# Reading a nanobody interface on ribosomal protein uL29

A phenylalanine stands out from a helix of bacterial uL29, a protein of the large ribosomal subunit. It has a second phenylalanine one turn along and several lysines nearby, and this is the surface the nanobody faces.

Target sequence: MKVKELSELSKEDLEQKEKNLKKQLFELNFQRKMGTVEKPSQFRQCKRDIARIQTIIRERELADERGNKNKK

Starting nanobody: QVQLVESGGGSVQAGGSLRLSCVASGDTSSISVVGWFRQAPGKEREGVAALYSELDATYYADSVKGRFTVSLDNAKNTVYLQMNSLKPEDTALYYCAALENYDGDDYDLDDFDYWGQGTQVTVSA

Folding the sequences together gives this model.
């Protein structure tokens, strides 16, 4: 999912999407350890999307802190 | 130190159902993943189902998808494996296993910390 599409989501939607991606990552990790089939592109994309969401959330938190400090 | 005790195994006809239980005791506060494994005679042990309790994330082997369901009862410190539409190839010794402090690293899945003694499931044609 592209950064622009993620940036349009609310914090609550981003947190839910992150949770769902972490569930998918668990399943992929277990499949790699317990099965004979690897899905390396899905694995990489899942990790990448989690990192993008975490970055967006952190950037919003920093912007909110600056806004609060600059009230008035 | 955690102790795991499986129960609920037995003999059933093909198409039948069983529910396995895994009761955890001791200091379970750090348990993050519980898994069900099985070993048939002459075969290597295989993962059947797993639950990452923090996220309610699940895994099922392809051979059991749609037939088996893993669940957790926190009040009883008990993990269940509901096995429906059983087939003779499901015959095996079933083990419960637990992993502490899983953080998303696949390396953690190499070695579960605690294992039960196993409960036998036999499915006749």

All structures and outcomes here are computed, so any change in binding is a prediction rather than a measurement. Numbering runs sequentially along each chain, not by an antibody scheme.

Initially, the binder's Val33, Ala50, Tyr52, Ala57 and Tyr102 surround target Phe26, while its Ala50, Tyr59, Leu109 and Phe112 meet target Phe30. Every substitution is made in the nanobody and judged against the working design, the best so far.

## 1. D56Q

D56Q leaves predicted binding essentially unchanged. Asp56 in CDR2 only grazes target Lys23, so its charge may matter little, although the glutamine variant has no reliable pose to check. The starting sequence remains the working design.

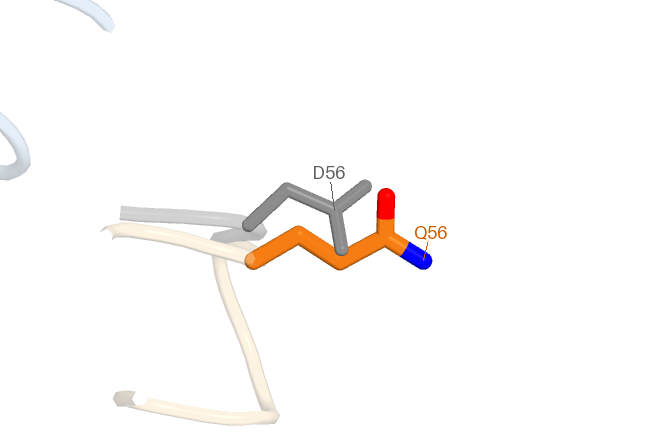
D56Q, with the old side chain gray and the new one orange; target residues, blue in these close-ups, are too distant to appear here. These views use one predicted model apiece and draw its polar contacts as dashes; some don't hold up in repeat predictions, and the text doesn't count them.

## 2. Y59R

For Y59R, the predicted effect is negative. Tyr59 in CDR2 lies against target Phe30, Gln31 and Met34. A long, charged arginine plausibly suits that largely nonpolar patch poorly, but its placement is uncertain. Tyrosine stays.

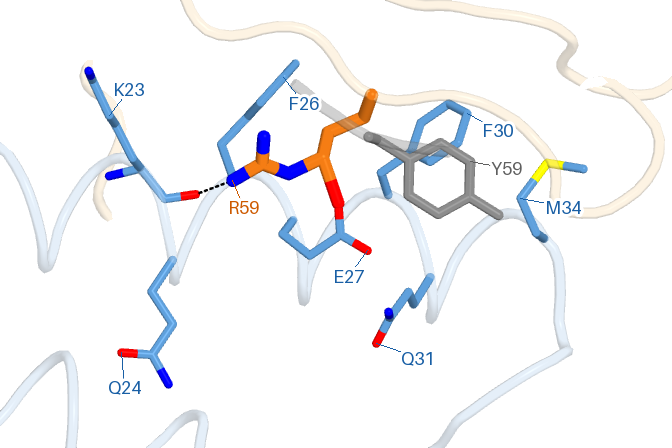
Y59R near target Phe26, Glu27, Phe30, Gln31 and Met34.

## 3. L55D, D106F and L109M

Together, L55D, D106F and L109M give a predicted loss. Leu55 in CDR2 rests on target Lys19, Lys22 and Lys23. In CDR3, Asp106 forms a salt bridge with target Arg32, and Leu109 contacts target Asn29, Phe30 and Lys33. Phenylalanine cannot keep that bridge, but with no dependable pose and three changes, the cause is open. None is kept.

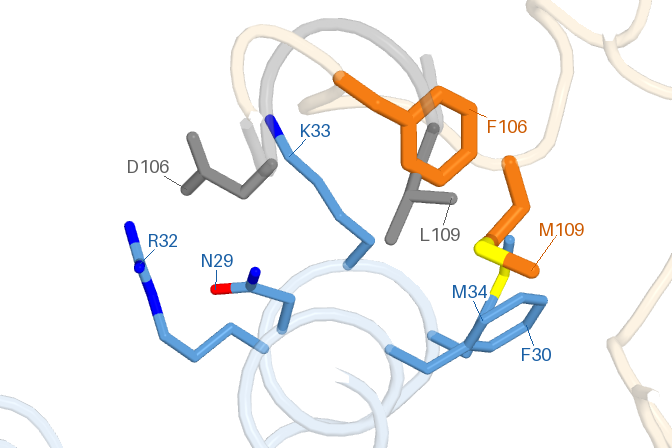
D106F and L109M laid onto the earlier pose, near target Asn29, Phe30, Arg32 and Lys33.

## 4. T58R

T58R makes no appreciable difference to predicted binding. Either side chain at this CDR2 position merely brushes target Phe26 and Glu27, and arginine finds no salt bridge with the glutamate. Thr58 is retained.

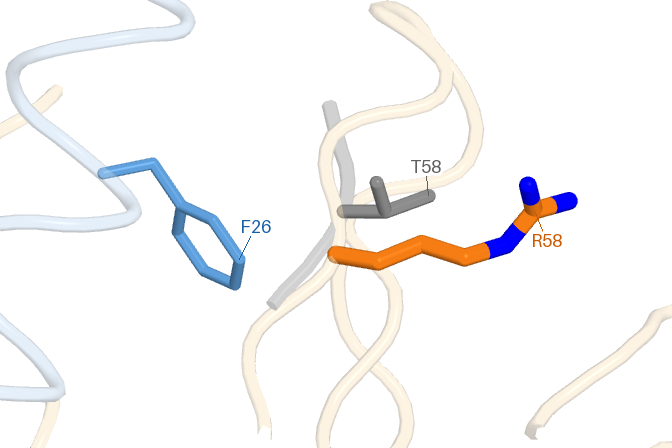
T58R beside target Phe26.

## 5. Y59A

Y59A is predicted to strengthen binding. Where tyrosine touched target Phe30, Gln31 and Met34, alanine sits against Phe26, Glu27 and Phe30. The binder's Tyr60 backbone gains a hydrogen bond to target Gln31, and its Tyr107 packs against target Phe26 and bonds to that residue's backbone.

In exchange, binder Tyr102 and Gly104 lose their hydrogen bonds to target Asn29, and binder Phe112 leaves target Phe30. The small side chain may let the nanobody settle differently. This becomes the working design.

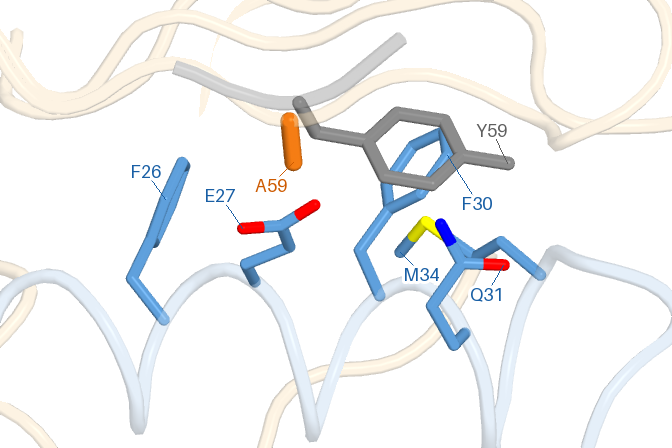
Y59A among target Phe26, Glu27, Phe30, Gln31 and Met34.

## 6. I31L, Y52N and A59Y

Combining I31L, Y52N and A59Y brings a large predicted loss. Ile31 in CDR1 has no stable target contact, whereas Tyr52 in CDR2 packs against target Phe26 and Ala59 touches the same ring. Removing the aromatic at 52 is a reasonable suspect, but it is not tested alone and no trustworthy pose emerges. The set is dropped.

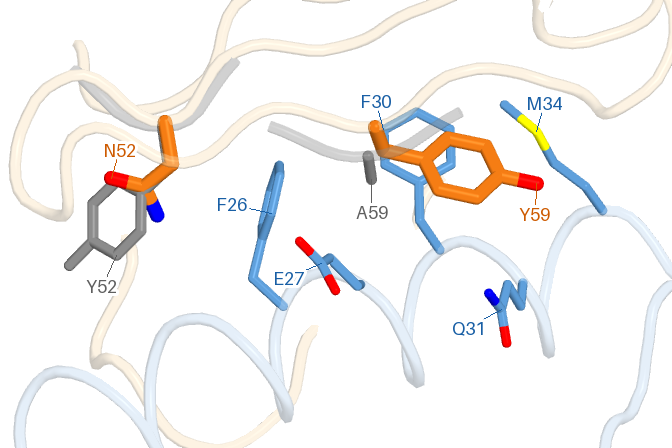
A59Y and Y52N near target Phe26, Glu27, Phe30, Gln31 and Met34.

## 7. V33W, A50V and A57R

V33W, A50V and A57R together are predicted to weaken binding sharply. All three original side chains, in CDR1 and CDR2, are small and touch target Phe26. Enlarging them at once probably crowds the space that ring occupies, though the variant cannot be placed with confidence. The small residues stay.

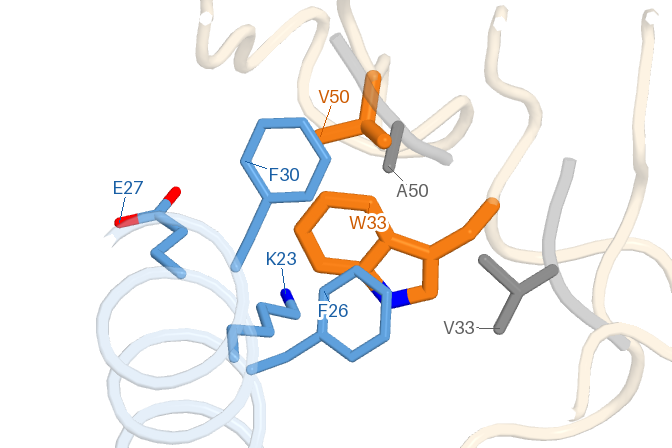
A50V and V33W near target Lys23, Phe26, Glu27 and Phe30.

## 8. D110K

With D110K, the predicted effect is neutral. Asp110 in CDR3 paired with target Lys33 at the start, but has no lasting contact in the working design, and neither does lysine. A salt bridge appears between binder Asp105 and target Lys47 without a net benefit. The substitution is not adopted.

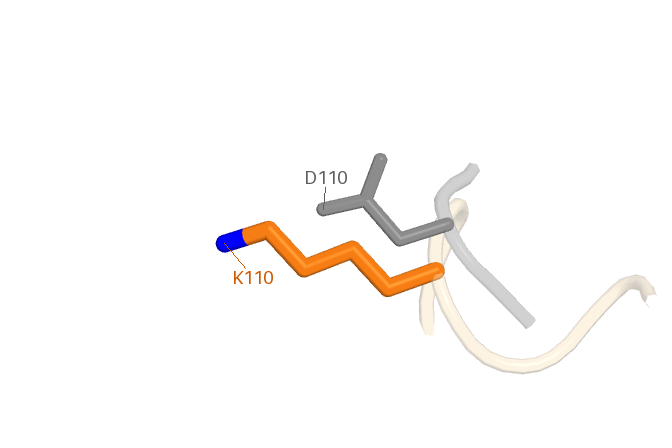
D110K, with no target residue close enough to draw.

## 9. S32E, A59Y and G104M

S32E, A59Y and G104M jointly produce a predicted gain. The pose shifts, and the restored Tyr59 again covers target Phe30, Gln31 and Met34. In CDR3, Gly104 scarcely reached target Leu25, but methionine packs against Leu25 and Lys22 while its backbone hydrogen-bonds to Asn29. Position 32 in CDR1 makes no steady contact before or after.

Binder Tyr102 regains its bond to target Asn29, while the salt bridge from binder Asp106 to target Arg32 disappears. The added nonpolar packing is an attractive explanation, but this comparison cannot divide the credit. All three enter the working design.

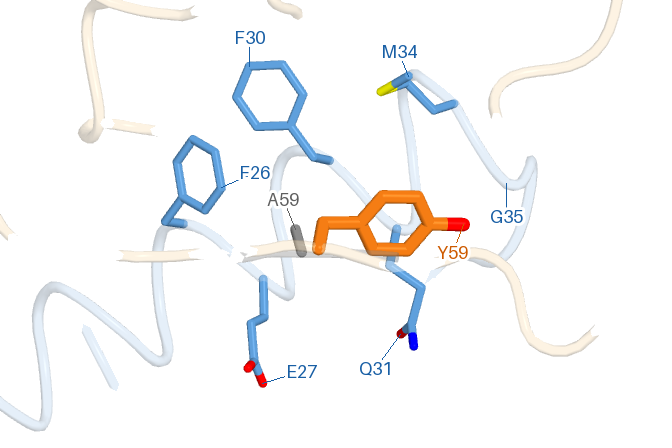
A59Y beside target Phe26, Glu27, Phe30, Gln31 and Met34.

## 10. L51F, L55D and L109E

The predicted effect of L51F, L55D and L109E is strongly negative. Leu51 in CDR2 hardly touches target Phe26, Leu55 leans on target Lys22, and Leu109 packs against target Asn29, Phe30 and Lys33. Acids might seem suited to the lysines, but these leucines supply nonpolar packing that carboxylates would replace poorly. Without a credible pose, that remains a guess. All three leucines stay.

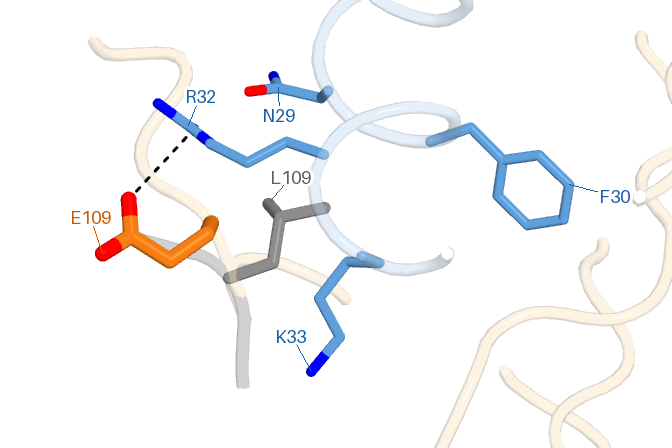
L109E near target Asn29, Phe30, Arg32 and Lys33.

## 11. F112M

F112M is predicted to weaken binding considerably. Methionine at this CDR3 position still touches target Phe30, but binder Tyr107 and Leu109 lose their packing on target Asn29, and binder Asp111 loses its salt bridge to target Lys33. The rigid ring may brace the loop in a way a flexible chain cannot. Phe112 is kept.

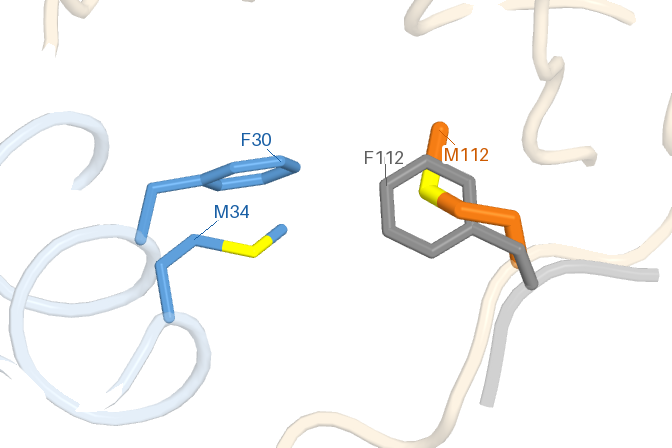
F112M beside target Phe30 and Met34.

## 12. L109V

L109V gives a predicted gain. Valine preserves leucine's packing on target Asn29, Phe30 and Lys33, along with the backbone hydrogen bond to Lys33. The contacts therefore do not explain the improvement, though a shorter, branched side chain may fit with less strain. Val109 joins the working design.

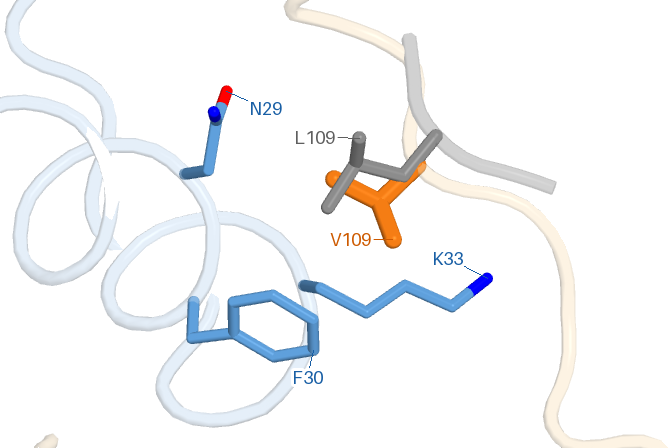
L109V against target Asn29, Phe30 and Lys33.

## 13. L51I, M104E and Y107W

L51I, M104E and Y107W add up to a large predicted loss. Position 51 remains marginal. Glu104 forms a salt bridge with target Lys22 but gives up methionine's contact with Leu25 and the backbone bond to Asn29.

Tyr107 in CDR3 had packed against target Asn29, Arg32, Pro40 and Phe43, with hydrogen bonds to Arg32 and the Lys39 backbone. Tryptophan touches only target Asn29 and Phe30. Either CDR3 change could be responsible, and the set is discarded.

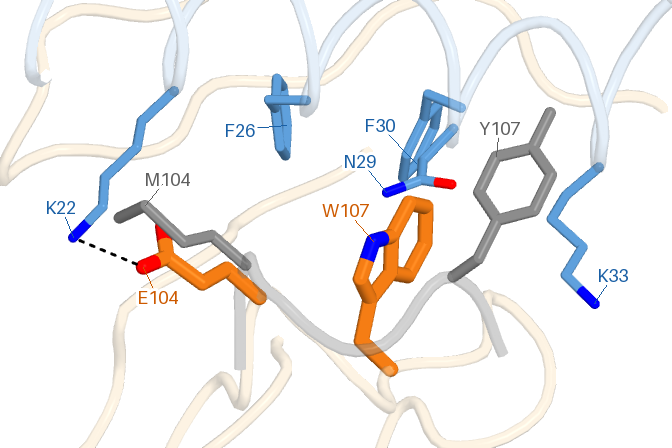
Y107W and M104E near target Lys22, Phe26, Asn29, Phe30 and Lys33, with the old binder laid onto the new pose.

## 14. M104D

On its own, M104D has a strongly negative predicted effect. Aspartate barely reaches target Lys22, Leu25 and Asn29, and neighboring binder contacts lapse, including Tyr102 with target Asn29 and Asp105 with target Lys47. Nonpolar reach seems more useful here than a charge complementary to the lysine. Met104 stays.

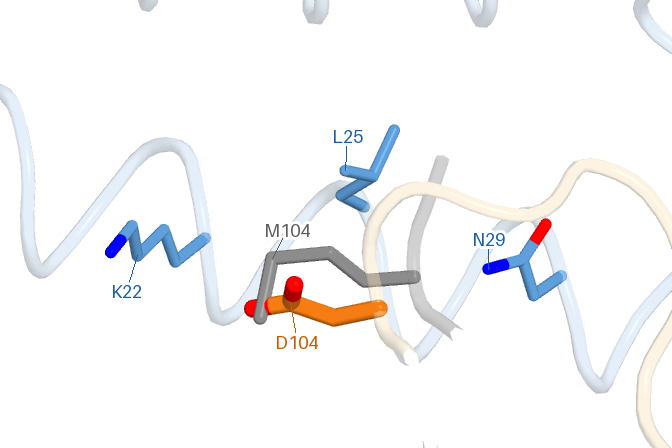
M104D near target Lys22, Leu25 and Asn29.

## 15. D105S

Predicted binding holds about level with D105S. Serine at this CDR3 position keeps the backbone hydrogen bond to target Lys47, though it loses the packing there, and binder Met104 and Tyr107 loosen their contact with target Asn29. The acidic side chain appears dispensable, but the working design keeps it.

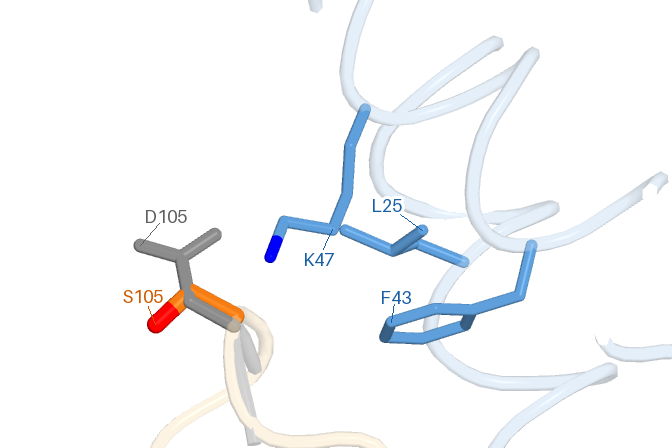
D105S near target Leu25, Phe43 and Lys47.

## 16. Y102R

Y102R causes a steep predicted loss. Tyr102 in CDR3 packs against target Phe26, Asn29 and Phe30 and hydrogen-bonds to Asn29. Arginine would put a charge beside both target rings, probably a poor match, although no convincing pose is available. It is not carried forward.

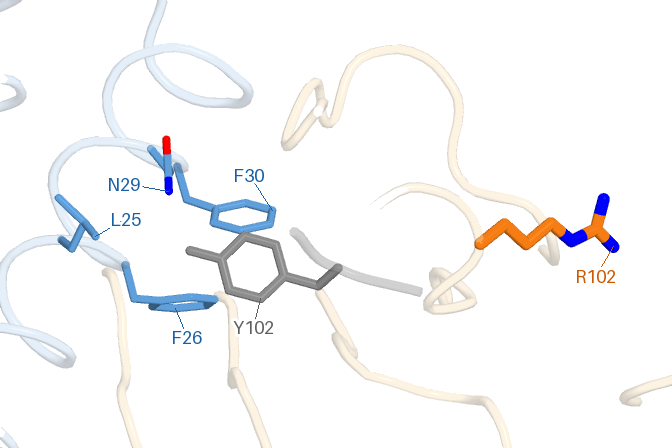
Y102R laid onto the earlier pose, near target Leu25, Phe26, Asn29 and Phe30.

## 17. Y102W

Y102W is predicted to weaken binding greatly. Tryptophan reproduces tyrosine's contacts, including the hydrogen bond. However, the backbones of binder Met104 and Tyr107 lose their bonds to target Asn29 and Arg32 respectively, and binder Phe112 leaves target Met34. The bulkier ring may displace the rest of CDR3, suggesting that size matters as well as aromatic character. Tyr102 remains.

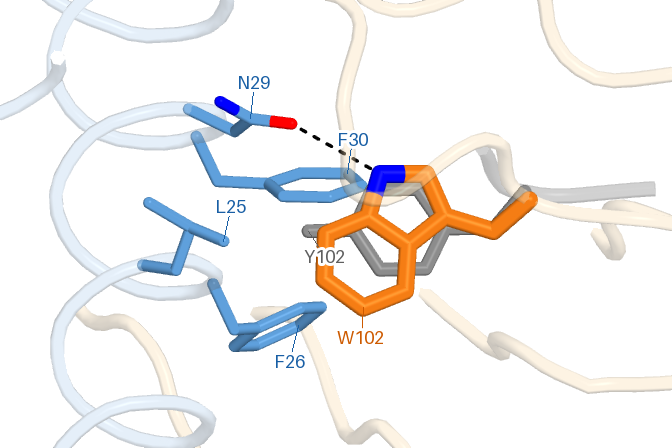
Y102W against target Leu25, Phe26, Asn29 and Phe30.

## 18. M104G

Reverting with M104G yields a large predicted loss. Glycine only skims target Leu25 and Asn29, binder Tyr102 stops packing on target Asn29 and Phe30, and binder Ala50 leaves target Met34. This isolates methionine's value in the working design, where it likely both covers Leu25 and steadies the loop. It is retained.

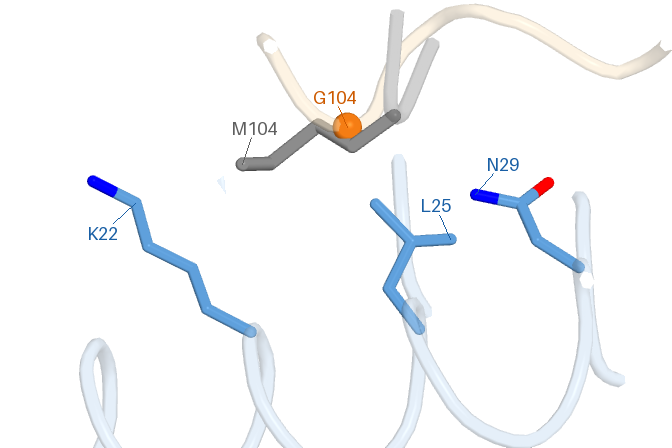
M104G near target Lys22, Leu25 and Asn29.

## 19. D108L

For D108L, the predicted effect is heavily negative. Asp108 in CDR3 forms a salt bridge with target Arg32, while leucine offers only a backbone hydrogen bond. Binder Tyr102 also loses packing on target Asn29, and binder Val109 on target Phe30. The charge pair probably helps anchor the loop, and Asp108 stays.

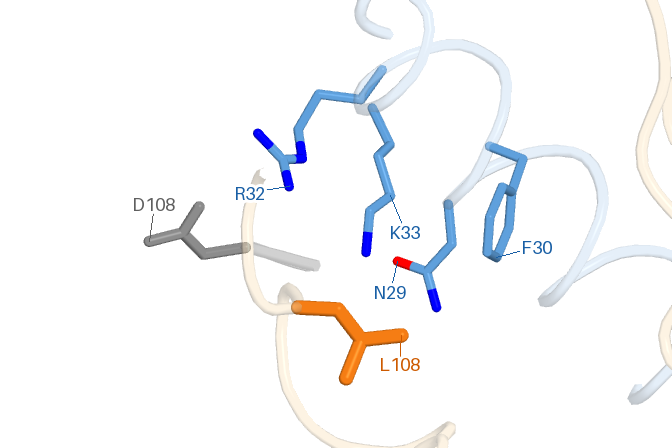
D108L near target Asn29, Phe30, Arg32 and Lys33.

## What this target wants from a binder

The best overall is design 12, carrying S32E, G104M and L109V, with Tyr59 back as it began. It shows a large predicted gain over the start, with moderate confidence in the modelled interface.

Final nanobody: QVQLVESGGGSVQAGGSLRLSCVASGDTSSIEVVGWFRQAPGKEREGVAALYSELDATYYADSVKGRFTVSLDNAKNTVYLQMNSLKPEDTALYYCAALENYDMDDYDVDDFDYWGQGTQVTVSA

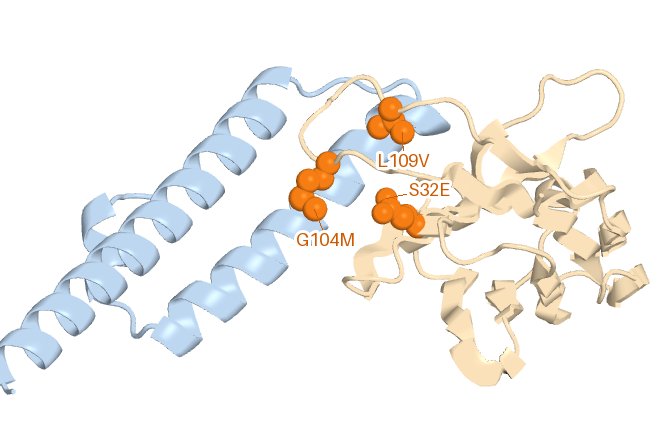
The final complex, with the target pale blue, the binder pale orange and the side chains that differ from the start as orange spheres.

The predictions favor a close-fitting, mostly nonpolar cradle for target Phe26 and Phe30. On the binder, that means tyrosine at 102, phenylalanine at 112 and compact valine at 109. Small residues at 33, 50 and 57 and tyrosine at 52 also look useful, though they are tested only in groups. Position 59 accommodates alanine or tyrosine, depending on the pose.

Around this core, the models favor binder Met104 reaching target Lys22 and Leu25, and binder Asp108 pairing with target Arg32. Binder Tyr107 extends toward target Pro40 and Phe43, although its contribution is not isolated. Binder positions 56, 58, 105 and 110 each tolerate the substitution tried.

The predictions argue against arginine at binder positions 59 or 102, a larger ring at 102, a flexible replacement for Phe112, and removing the charge at 108. They also discourage trading Met104 for glycine or an acid, even with a target lysine close by.